# Side-chain replacements in a nanobody against an ABM domain-containing protein

The target was an ABM domain-containing protein: MTTSSTAVTVIARLRAAPGQEAAVRRQALSLVAPALAEPGCLSYRPYEDPLEPGSWIVVEEWTDRAAFDAHLRSPHLAAAMAAGPELLSGPPQETVLVRAD

The starting binder was a nanobody (VHH): QVQLVESGGGMVQPGGSLRLSCAASGFTFDDYWMSWVRRAPGKGPEWVSTINTNGGIPYYADSVKGRFTISRDNAKNTLYLQMNSLKPEDTALYYCARGTRLYPDSGGLDYWGQGTQVTVSS

The predicted pose of the binder on its target:
Amino acid sequence: MTTSSTAVTVIARLRAAPGQEAAVRRQALSLVAPALAEPGCLSYRPYEDPLEPGSWIVVEEWTDRAAFDAHLRSPHLAAAMAAGPELLSGPPQETVLVRAD
Amino acid sequence: QVQLVESGGGMVQPGGSLRLSCAASGFTFDDYWMSWVRRAPGKGPEWVSTINTNGGIPYYADSVKGRFTISRDNAKNTLYLQMNSLKPEDTALYYCARGTRLYPDSGGLDYWGQGTQVTVSS
Repeated sequence: MTTSSTAVTVIARLRAAPGQEAAVRRQALSLVAPALAEPGCLSYRPYEDPLEPGSWIVVEEWTDRAAFDAHLRSPHLAAAMAAGPELLSGPPQETVLVRAD
Repeated sequence: QVQLVESGGGMVQPGGSLRLSCAASGFTFDDYWMSWVRRAPGKGPEWVSTINTNGGIPYYADSVKGRFTISRDNAKNTLYLQMNSLKPEDTALYYCARGTRLYPDSGGLDYWGQGTQVTVSS
């Protein structure tokens, strides 16, 4: 499958604060349906490290950078970010990538 | 040209307070997450605190939580760190650093200031 060079893949890394592992799991999963409904979301897949409970990666694919930027302003992400200082040991770490091929 | 200039460091006794400032220029300050990072003598950088674009969402390292407060004044293009209940282990060069636009940077902080020295000793 050949996509435009403007399509982006985002790797978001999260780490739950001690004692917040279940709450982070619930929040990570609750974002899937709203994210997939956004214009330009191609996929949105949370993963938890089976050896480190509370350590999560979300692999996201967006049609272009503008779609990802709009996601960052969405109400559902804004609500999740507001809860971050209580739930997470630090800010989410996001890497924005473009496929090499 | 992006510039970050820290000030407000100095020598204080344990239990004292300092307020650091970082004057930003050369970019749209309001669009960026901002961080404080410190480097103690002989050690590598240690993340201290991060704040989102509008100042409403702060994060702190466990070692400073409850003692330090990060804030920003977007009208003045200035980042702040209020440091209370200072301990000798807080002695370090404190850097203001810019994150990525609109979201927290996973890969690093792209611009750093020169740093301001904080020394906590009797």

The site combined a helical surface of the target, including Leu72 and Met81 to Pro85, with a loop through Gly90, Pro91 and Pro92 and a strand from Gln93 to Val96. The binder's first two complementarity-determining regions (CDR1 and CDR2) and its framework residue Trp47 covered the Met81 helix and the loop, while CDR3 reached the strand and Leu72. Residues are numbered sequentially along each chain, without an antibody numbering scheme.

Every structure here was computed, and every statement about binding is a prediction from a modelled interface. Each mutant was made from, and compared with, the best design so far, called the template.

## CDR2 and CDR3 across the helix and strand

With isoleucine 57 changed to phenylalanine and serine 106 to aspartate, the binder was predicted to hold the target less tightly. Ile57 had rested on the target's Met81 and Pro85, and the larger ring kept both and added Ala82. Ser106, however, had made hydrogen bonds to the target's Glu94 backbone and to Thr95, whereas aspartate only grazed Gln93. Losing those bonds may have outweighed the added packing, although the replacements were not tested separately.

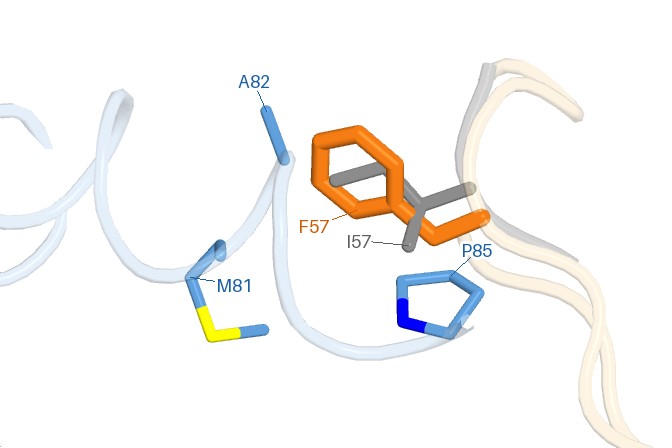
Isoleucine 57 to phenylalanine beside the target's Met81, Ala82 and Pro85, with the old side chain gray, the new one orange and target residues blue. The close-ups each come from a single predicted structure, whose polar contacts are dashed; the text goes by what most predictions agree on, which may be fewer bonds.

Relative to the template, changing aspartate 105 to asparagine and glycine 107 to aspartate raised the predicted affinity. Asp105 had only brushed the target's Gln93 and Glu94, but asparagine formed a hydrogen bond to the Glu94 backbone. An amide can donate such a bond and avoids placing a negative charge beside a glutamate, which may explain the gain. The new Asp107 lightly touched the target's Gln93, to which the binder's Ser106 gained a backbone hydrogen bond. Both replacements entered the template.

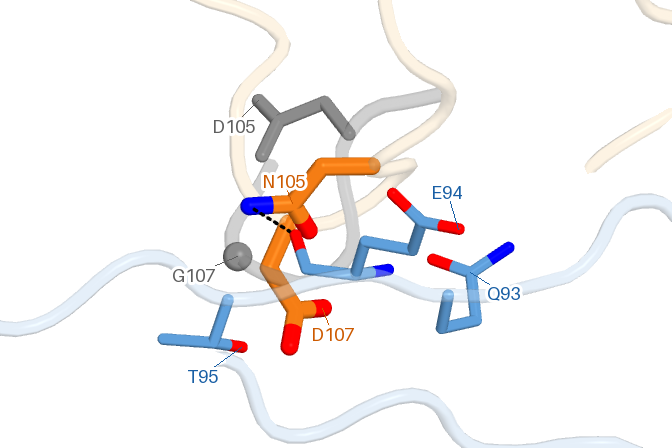
Aspartate 105 to asparagine and glycine 107 to aspartate, with the target's Gln93, Glu94 and Thr95.

## Around the target's proline-rich loop

With tryptophan 33 changed to valine and tyrosine 59 to leucine, the model suggested much less avid binding. Trp33 had lain against the target's Met81, and Tyr59 had spanned its Gly84, Pro85, Gly90 and Pro91. The mutant could not be placed reliably on the target. Aromatic rings offer broad faces to methionine, proline and the exposed backbone of glycine, and the smaller branched side chains probably could not cover the same surface.

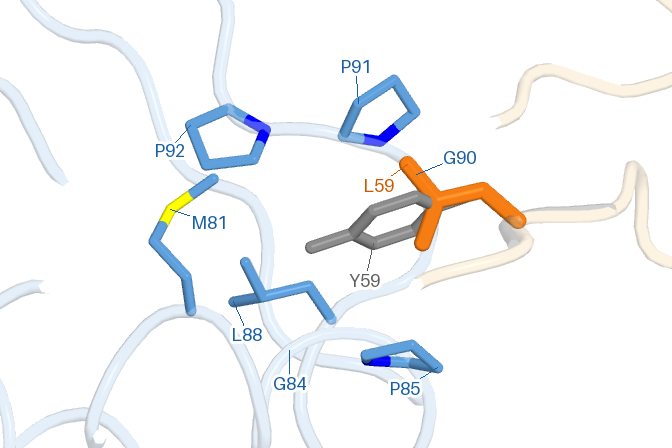
Tyrosine 59 to leucine, overlaid on the template's pose, near the target's Gly84, Pro85, Gly90 and Pro91.

A binder carrying proline 104 to alanine was expected to lose affinity. In the template, Pro104 sat against the target's Pro92 and shared a backbone hydrogen bond with Glu94. Alanine kept no stable contact. The binder's Tyr103 also left the target's Val96, and Ser106 lost its backbone bond to the target's Gln93. Because proline restricts its own backbone, it may have held these neighbours in position.

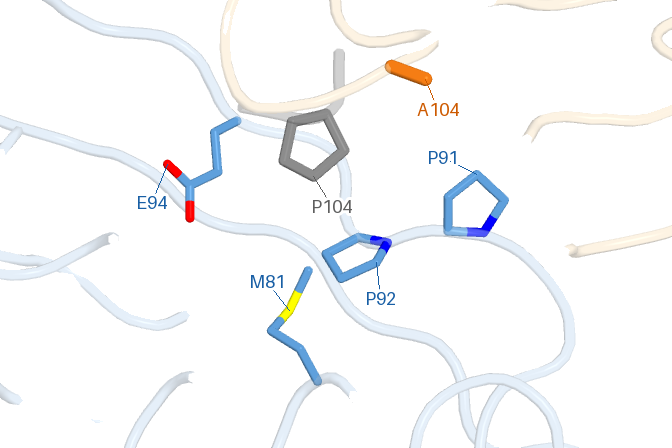
Proline 104 to alanine, with the target's Met81, Pro91, Pro92 and Glu94.

The computed outcome of tyrosine 59 to serine was a large loss of binding. The ring that had covered the target's glycines and prolines gave way to a short polar side chain, and no dependable binding orientation emerged. Since the binder's Trp33 was intact this time, the mutant showed that replacing Tyr59 alone could undo the modelled interface.

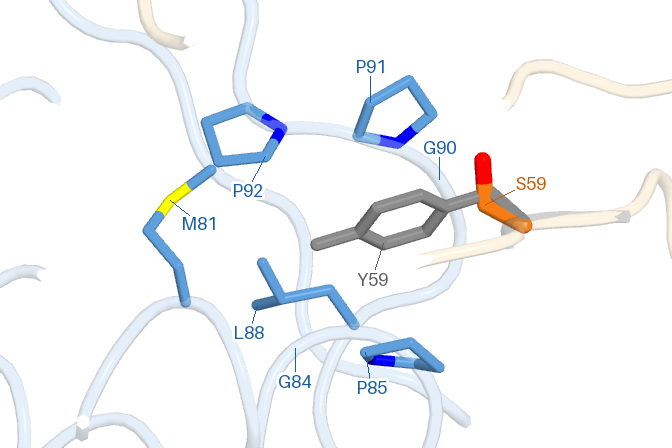
Tyrosine 59 to serine, overlaid on the template's pose, near the target's Gly84, Pro85, Gly90 and Pro91.

The mutant with threonine 50 changed to tryptophan was predicted to bind far more loosely than the template. Thr50 had touched the target's Pro91, but with tryptophan the arrangement of the complex became uncertain. The binder's Trp47 and Tyr59 already flanked that proline, so there was probably too little room for another large ring.

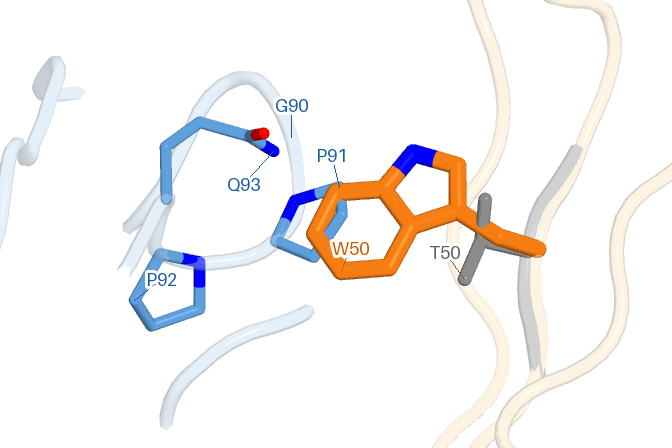
Threonine 50 to tryptophan, overlaid on the template's pose, beside the target's Gly90 to Gln93.

With tyrosine 59 changed to methionine and proline 104 to asparagine, the modelled binder appeared to bind much less tightly. The original residues had met the target's loop at Gly90 and Pro91 and at Pro92, respectively, and the mutant had no trustworthy placement. Methionine is hydrophobic but lacks a flat face, and asparagine lacks proline's constraint. Either shortcoming could have contributed.

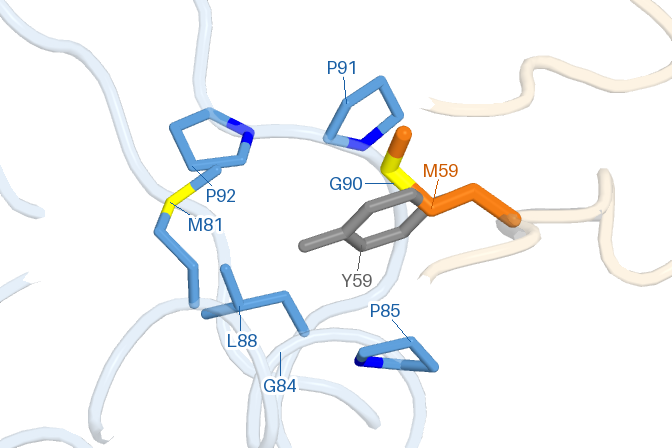
Tyrosine 59 to methionine, overlaid on the template's pose, near the target's Gly84, Pro85, Gly90 and Pro91.

Against the template, serine 106 to valine increased the computed affinity. Valine gave up serine's side-chain hydrogen bond to the target's Gln93, kept the backbone bond, and packed against Pro91. Elsewhere, the binder's Pro104 gained packing against the target's Glu94, and Arg101 came near the similarly charged Arg65 of the target. A small nonpolar group beside the proline ring seemed to be worth more than the polar contact it displaced. Val106 was carried forward.

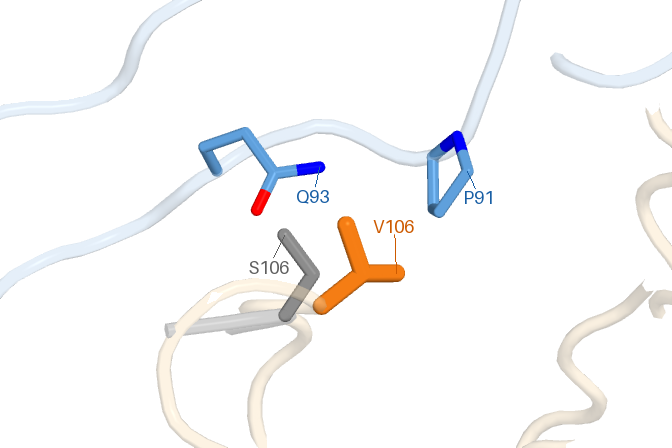
Serine 106 to valine, with the target's Pro91 and Gln93.

## The centre of CDR3

With proline 104 changed to alanine in this new template, binding was predicted to be far less avid. Proline had contacted the target's Met81, Pro92 and Glu94, and alanine held none of them. The binder's Tyr103, Asn105 and Val106 lost their respective contacts with the target's Leu72, Glu94 backbone and Pro91. New packing of Trp33 on the target's Pro91 and of Leu102 on its Leu72 did not compensate. The spread of the damage again suggested that proline organized CDR3.

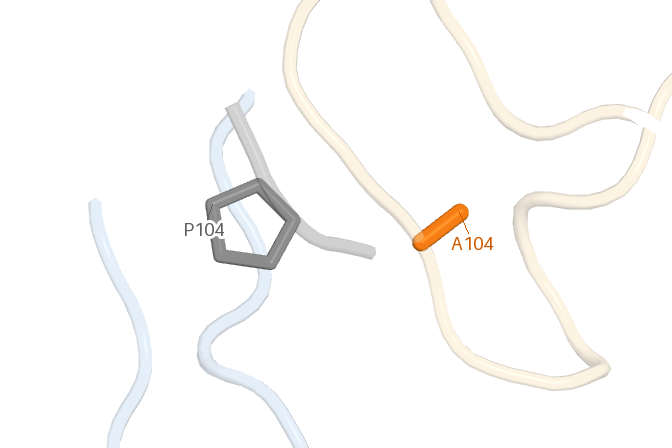
Proline 104 to alanine, with the template overlaid on the mutant's pose.

When the binder carried both leucine 102 to glycine and proline 104 to alanine, its expected affinity fell. Leu102 had leaned on the target's Asp69, and neither new residue made a lasting contact. The binder's Tyr103 came away from the target's Phe68 and Glu94, although Tyr59 gained the target's Pro92. The penalty was milder than with Ala104 alone, for reasons the contacts did not make clear.

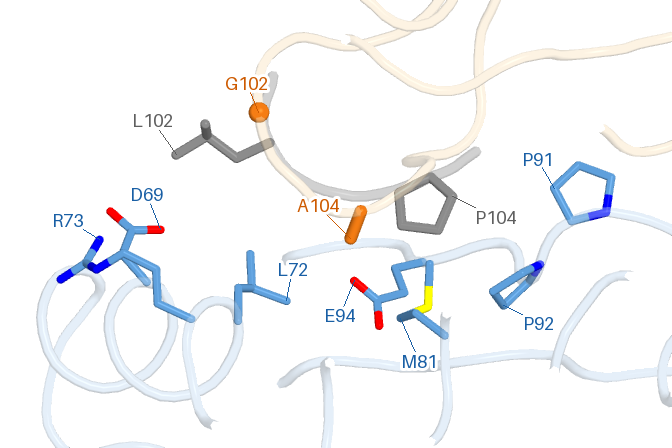
Leucine 102 to glycine and proline 104 to alanine, with target residues including Asp69, Met81, Pro92 and Glu94.

The predicted result of arginine 101 to lysine together with proline 104 to alanine was a severe loss. Lysine made no persistent contact, so the close approach to the target's positive Arg65 disappeared, while alanine only skimmed the target's Pro91. The binder shifted, its Tyr103 leaving the target's Phe68 and Val96 and its Asn105 losing the bond to Glu94. Any relief of charge repulsion was apparently too small to offset these losses.

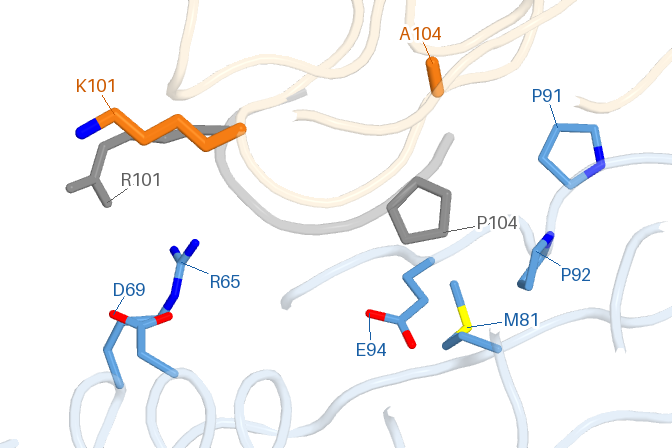
Arginine 101 to lysine and proline 104 to alanine, with target residues including Arg65, Asp69, Pro91 and Glu94.

The mutant with asparagine 105 changed to aspartate and valine 106 to serine was computed to be a looser binder than the template. Both positions had returned to their starting residues. Aspartate lay against the target's Glu94 without bonding to its backbone. Serine made a hydrogen bond to the target's Gln93 but lacked valine's backbone bond and its packing on Pro91. This agreed with the explanations offered for the earlier gains.

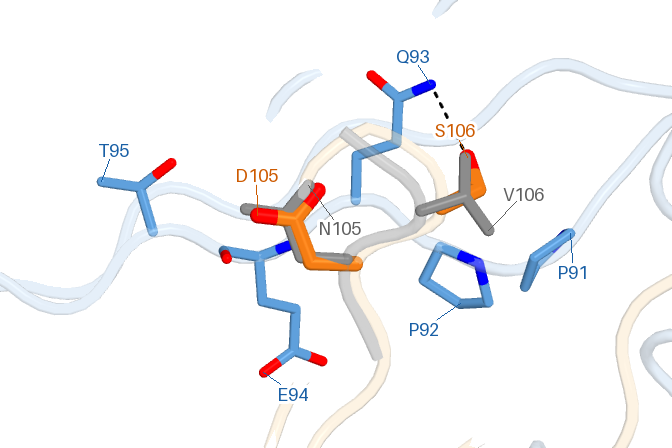
Asparagine 105 to aspartate and valine 106 to serine, along the target's Pro91 to Thr95.

With isoleucine 57 changed to proline and proline 104 to glycine, the binder appeared far weaker in the model. Pro57 retained the target's Ala82 and Pro85 but not Met81. Gly104 lost proline's contacts and scarcely reached the target's Pro91. Once more, the binder's Tyr103 parted from the target's Phe68 and Val96, and Asn105 lost its bond to the strand. This resembled the alanine mutants and pointed to a loosened CDR3, though Pro57 may have shared the blame.

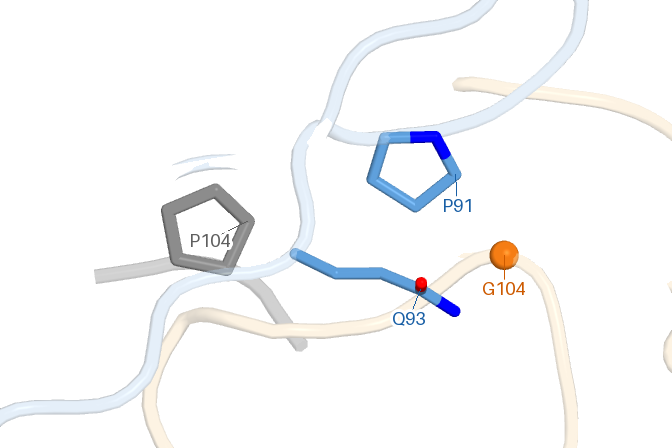
Proline 104 to glycine, with the template overlaid on the mutant's pose, near the target's Pro91 and Gln93.

## The margins of CDR1 and CDR3

Compared with the template, aspartate 31 to glutamate combined with glycine 108 to alanine raised the predicted affinity. Neither position made steady contact with the target before or after, so direct interactions did not explain the result. The binder's Tyr59 did extend its packing to the target's Pro92. Alanine may have stiffened CDR3, but its effect could not be separated from that of Glu31. Both replacements joined the template.

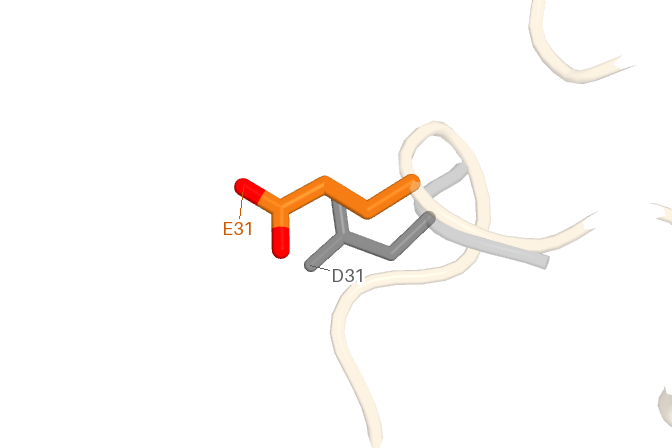
Aspartate 31 to glutamate, with no target residue near enough to be drawn.

## CDR3 between the Arg65 helix and the strand

With tyrosine 103 changed to phenylalanine and aspartate 107 to isoleucine, the calculation suggested much less avid binding. Phenylalanine kept tyrosine's contacts with the target's Phe68, Leu72, Glu94 and Val96, and isoleucine, like aspartate, only brushed Gln93. The binder's Arg101 lost a backbone hydrogen bond to the target's Arg65, and Tyr59 lost the target's Pro92, while Thr50 regained its Pro91. These modest differences did not readily explain so large a fall. The missing hydroxyl, the missing charge or both may have mattered.

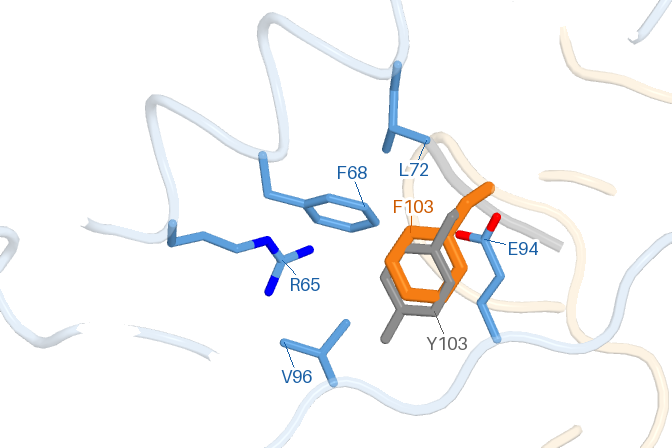
Tyrosine 103 to phenylalanine among the target's Arg65, Phe68, Leu72, Glu94 and Val96.

A binder bearing tyrosine 103 to arginine and asparagine 105 to aspartate was expected to drop sharply in affinity. Neither new residue settled against the target, so both the aromatic packing and the Asn105 bond to the target's Glu94 disappeared. The binder's Ile57 also left the target's Ala82, and Arg101 left its Arg65. A flexible, charged arginine was probably a poor match for the largely nonpolar patch that tyrosine had occupied.

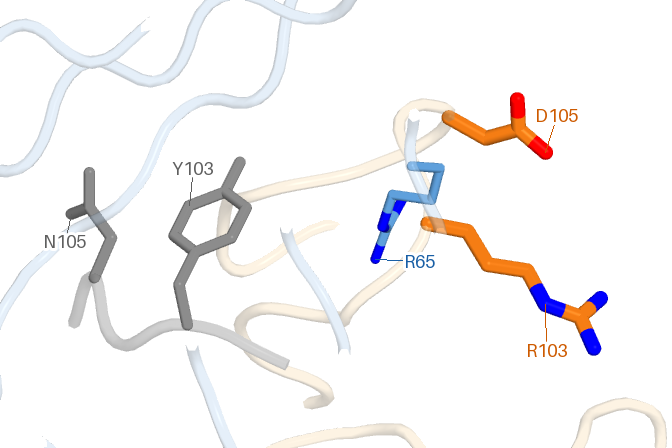
Tyrosine 103 to arginine and asparagine 105 to aspartate, with the template overlaid on the mutant's pose, near the target's Arg65.

The modelled effect of arginine 101 to asparagine with asparagine 105 to histidine was a large loss of binding. In this template, Arg101 formed a salt bridge with the target's Asp69 as well as the backbone bond to Arg65, and the shorter asparagine made neither. Histidine only skirted the target's Gln93 to Thr95, without a hydrogen bond. The binder's Leu102 also lost the target's Asp69, and Pro104 lost its hold on Met81 and the Glu94 backbone, suggesting that CDR3 had been loosened on both sides.

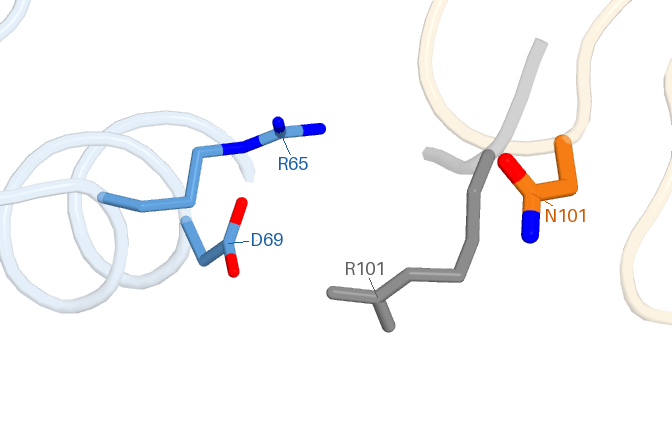
Arginine 101 to asparagine, with the target's Arg65 and Asp69.

Asparagine 105 to aspartate and valine 106 to serine, repeated on the current template, gave a binder predicted to be far looser. As before, aspartate touched the target's Glu94 without the backbone bond, and serine bonded to Gln93 without covering Pro91. The binder's Thr50 regained contact with that proline. The local changes matched those of the earlier attempt and did not explain why the penalty was now greater.

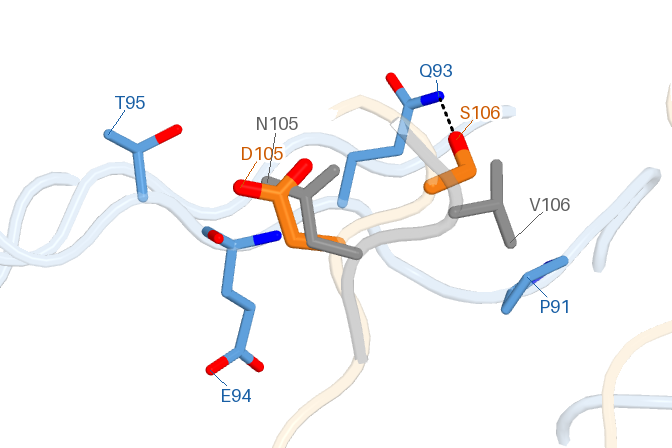
Asparagine 105 to aspartate and valine 106 to serine, with the target's Pro91, Gln93, Glu94 and Thr95.

With arginine 101 changed to alanine and asparagine 105 to aspartate, the binder was predicted to bind much less tightly. No reliable complex was obtained, so the new contacts were unknown. Alanine could not have kept the salt bridge to the target's Asp69, and aspartate lacked the amide for bonding to the Glu94 backbone. The pair plausibly removed anchors on both helix and strand.

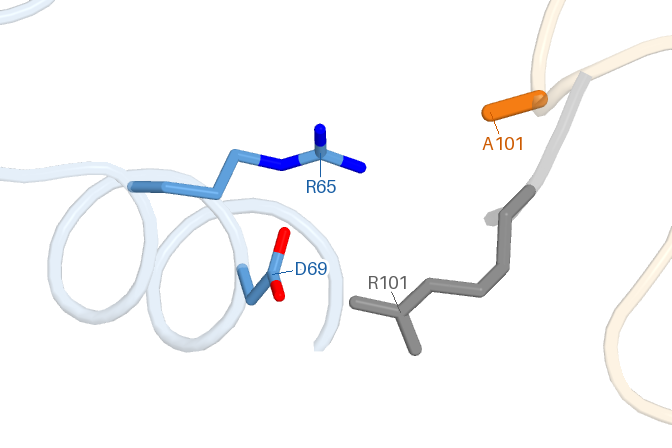
Arginine 101 to alanine, overlaid on the template's pose, beside the target's Arg65 and Asp69.

## The interface as a whole

The best design carried aspartate 31 to glutamate, aspartate 105 to asparagine, serine 106 to valine, glycine 107 to aspartate and glycine 108 to alanine. It was predicted to bind far better than the starting nanobody, and its interface was modelled with confidence.

Its sequence was: QVQLVESGGGMVQPGGSLRLSCAASGFTFDEYWMSWVRRAPGKGPEWVSTINTNGGIPYYADSVKGRFTISRDNAKNTLYLQMNSLKPEDTALYYCARGTRLYPNVDALDYWGQGTQVTVSS

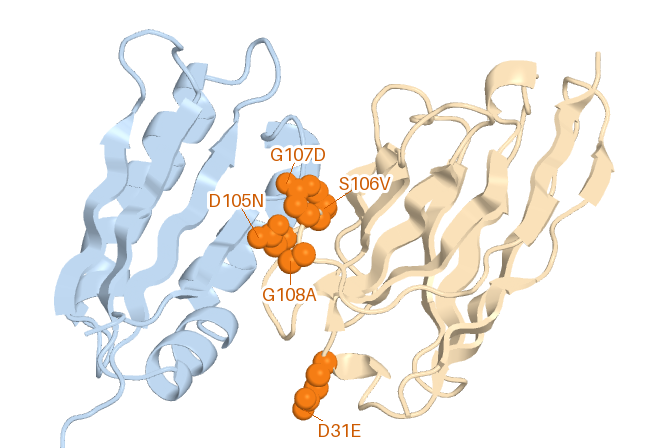
The whole final complex, with the target pale blue, the binder pale orange and side chains that differ from the start as orange spheres.

The predictions favored a binder that covered the target's Met81 helix and proline-rich loop with aromatic and nonpolar side chains. Tyrosine at binder position 59 had the clearest support, and it was accompanied by Trp33, Trp47 and Ile57, with a small residue at 50. In CDR3 they favored proline at 104, apparently to shape the loop, a neutral amide at 105 to bond with the target's Glu94 backbone, and a small hydrophobic side chain at 106 against the target's Pro91. Tyrosine at 103 suited the target's Phe68, Leu72 and Val96, and arginine at 101 reached its Asp69, although these two binder positions were only ever changed alongside others.

The predictions argued against removing the ring at binder position 59, crowding position 50, replacing Pro104 or returning a negative charge to 105. They also cautioned against treating Tyr103 and Asp107 as freely replaceable merely because their contacts could be preserved.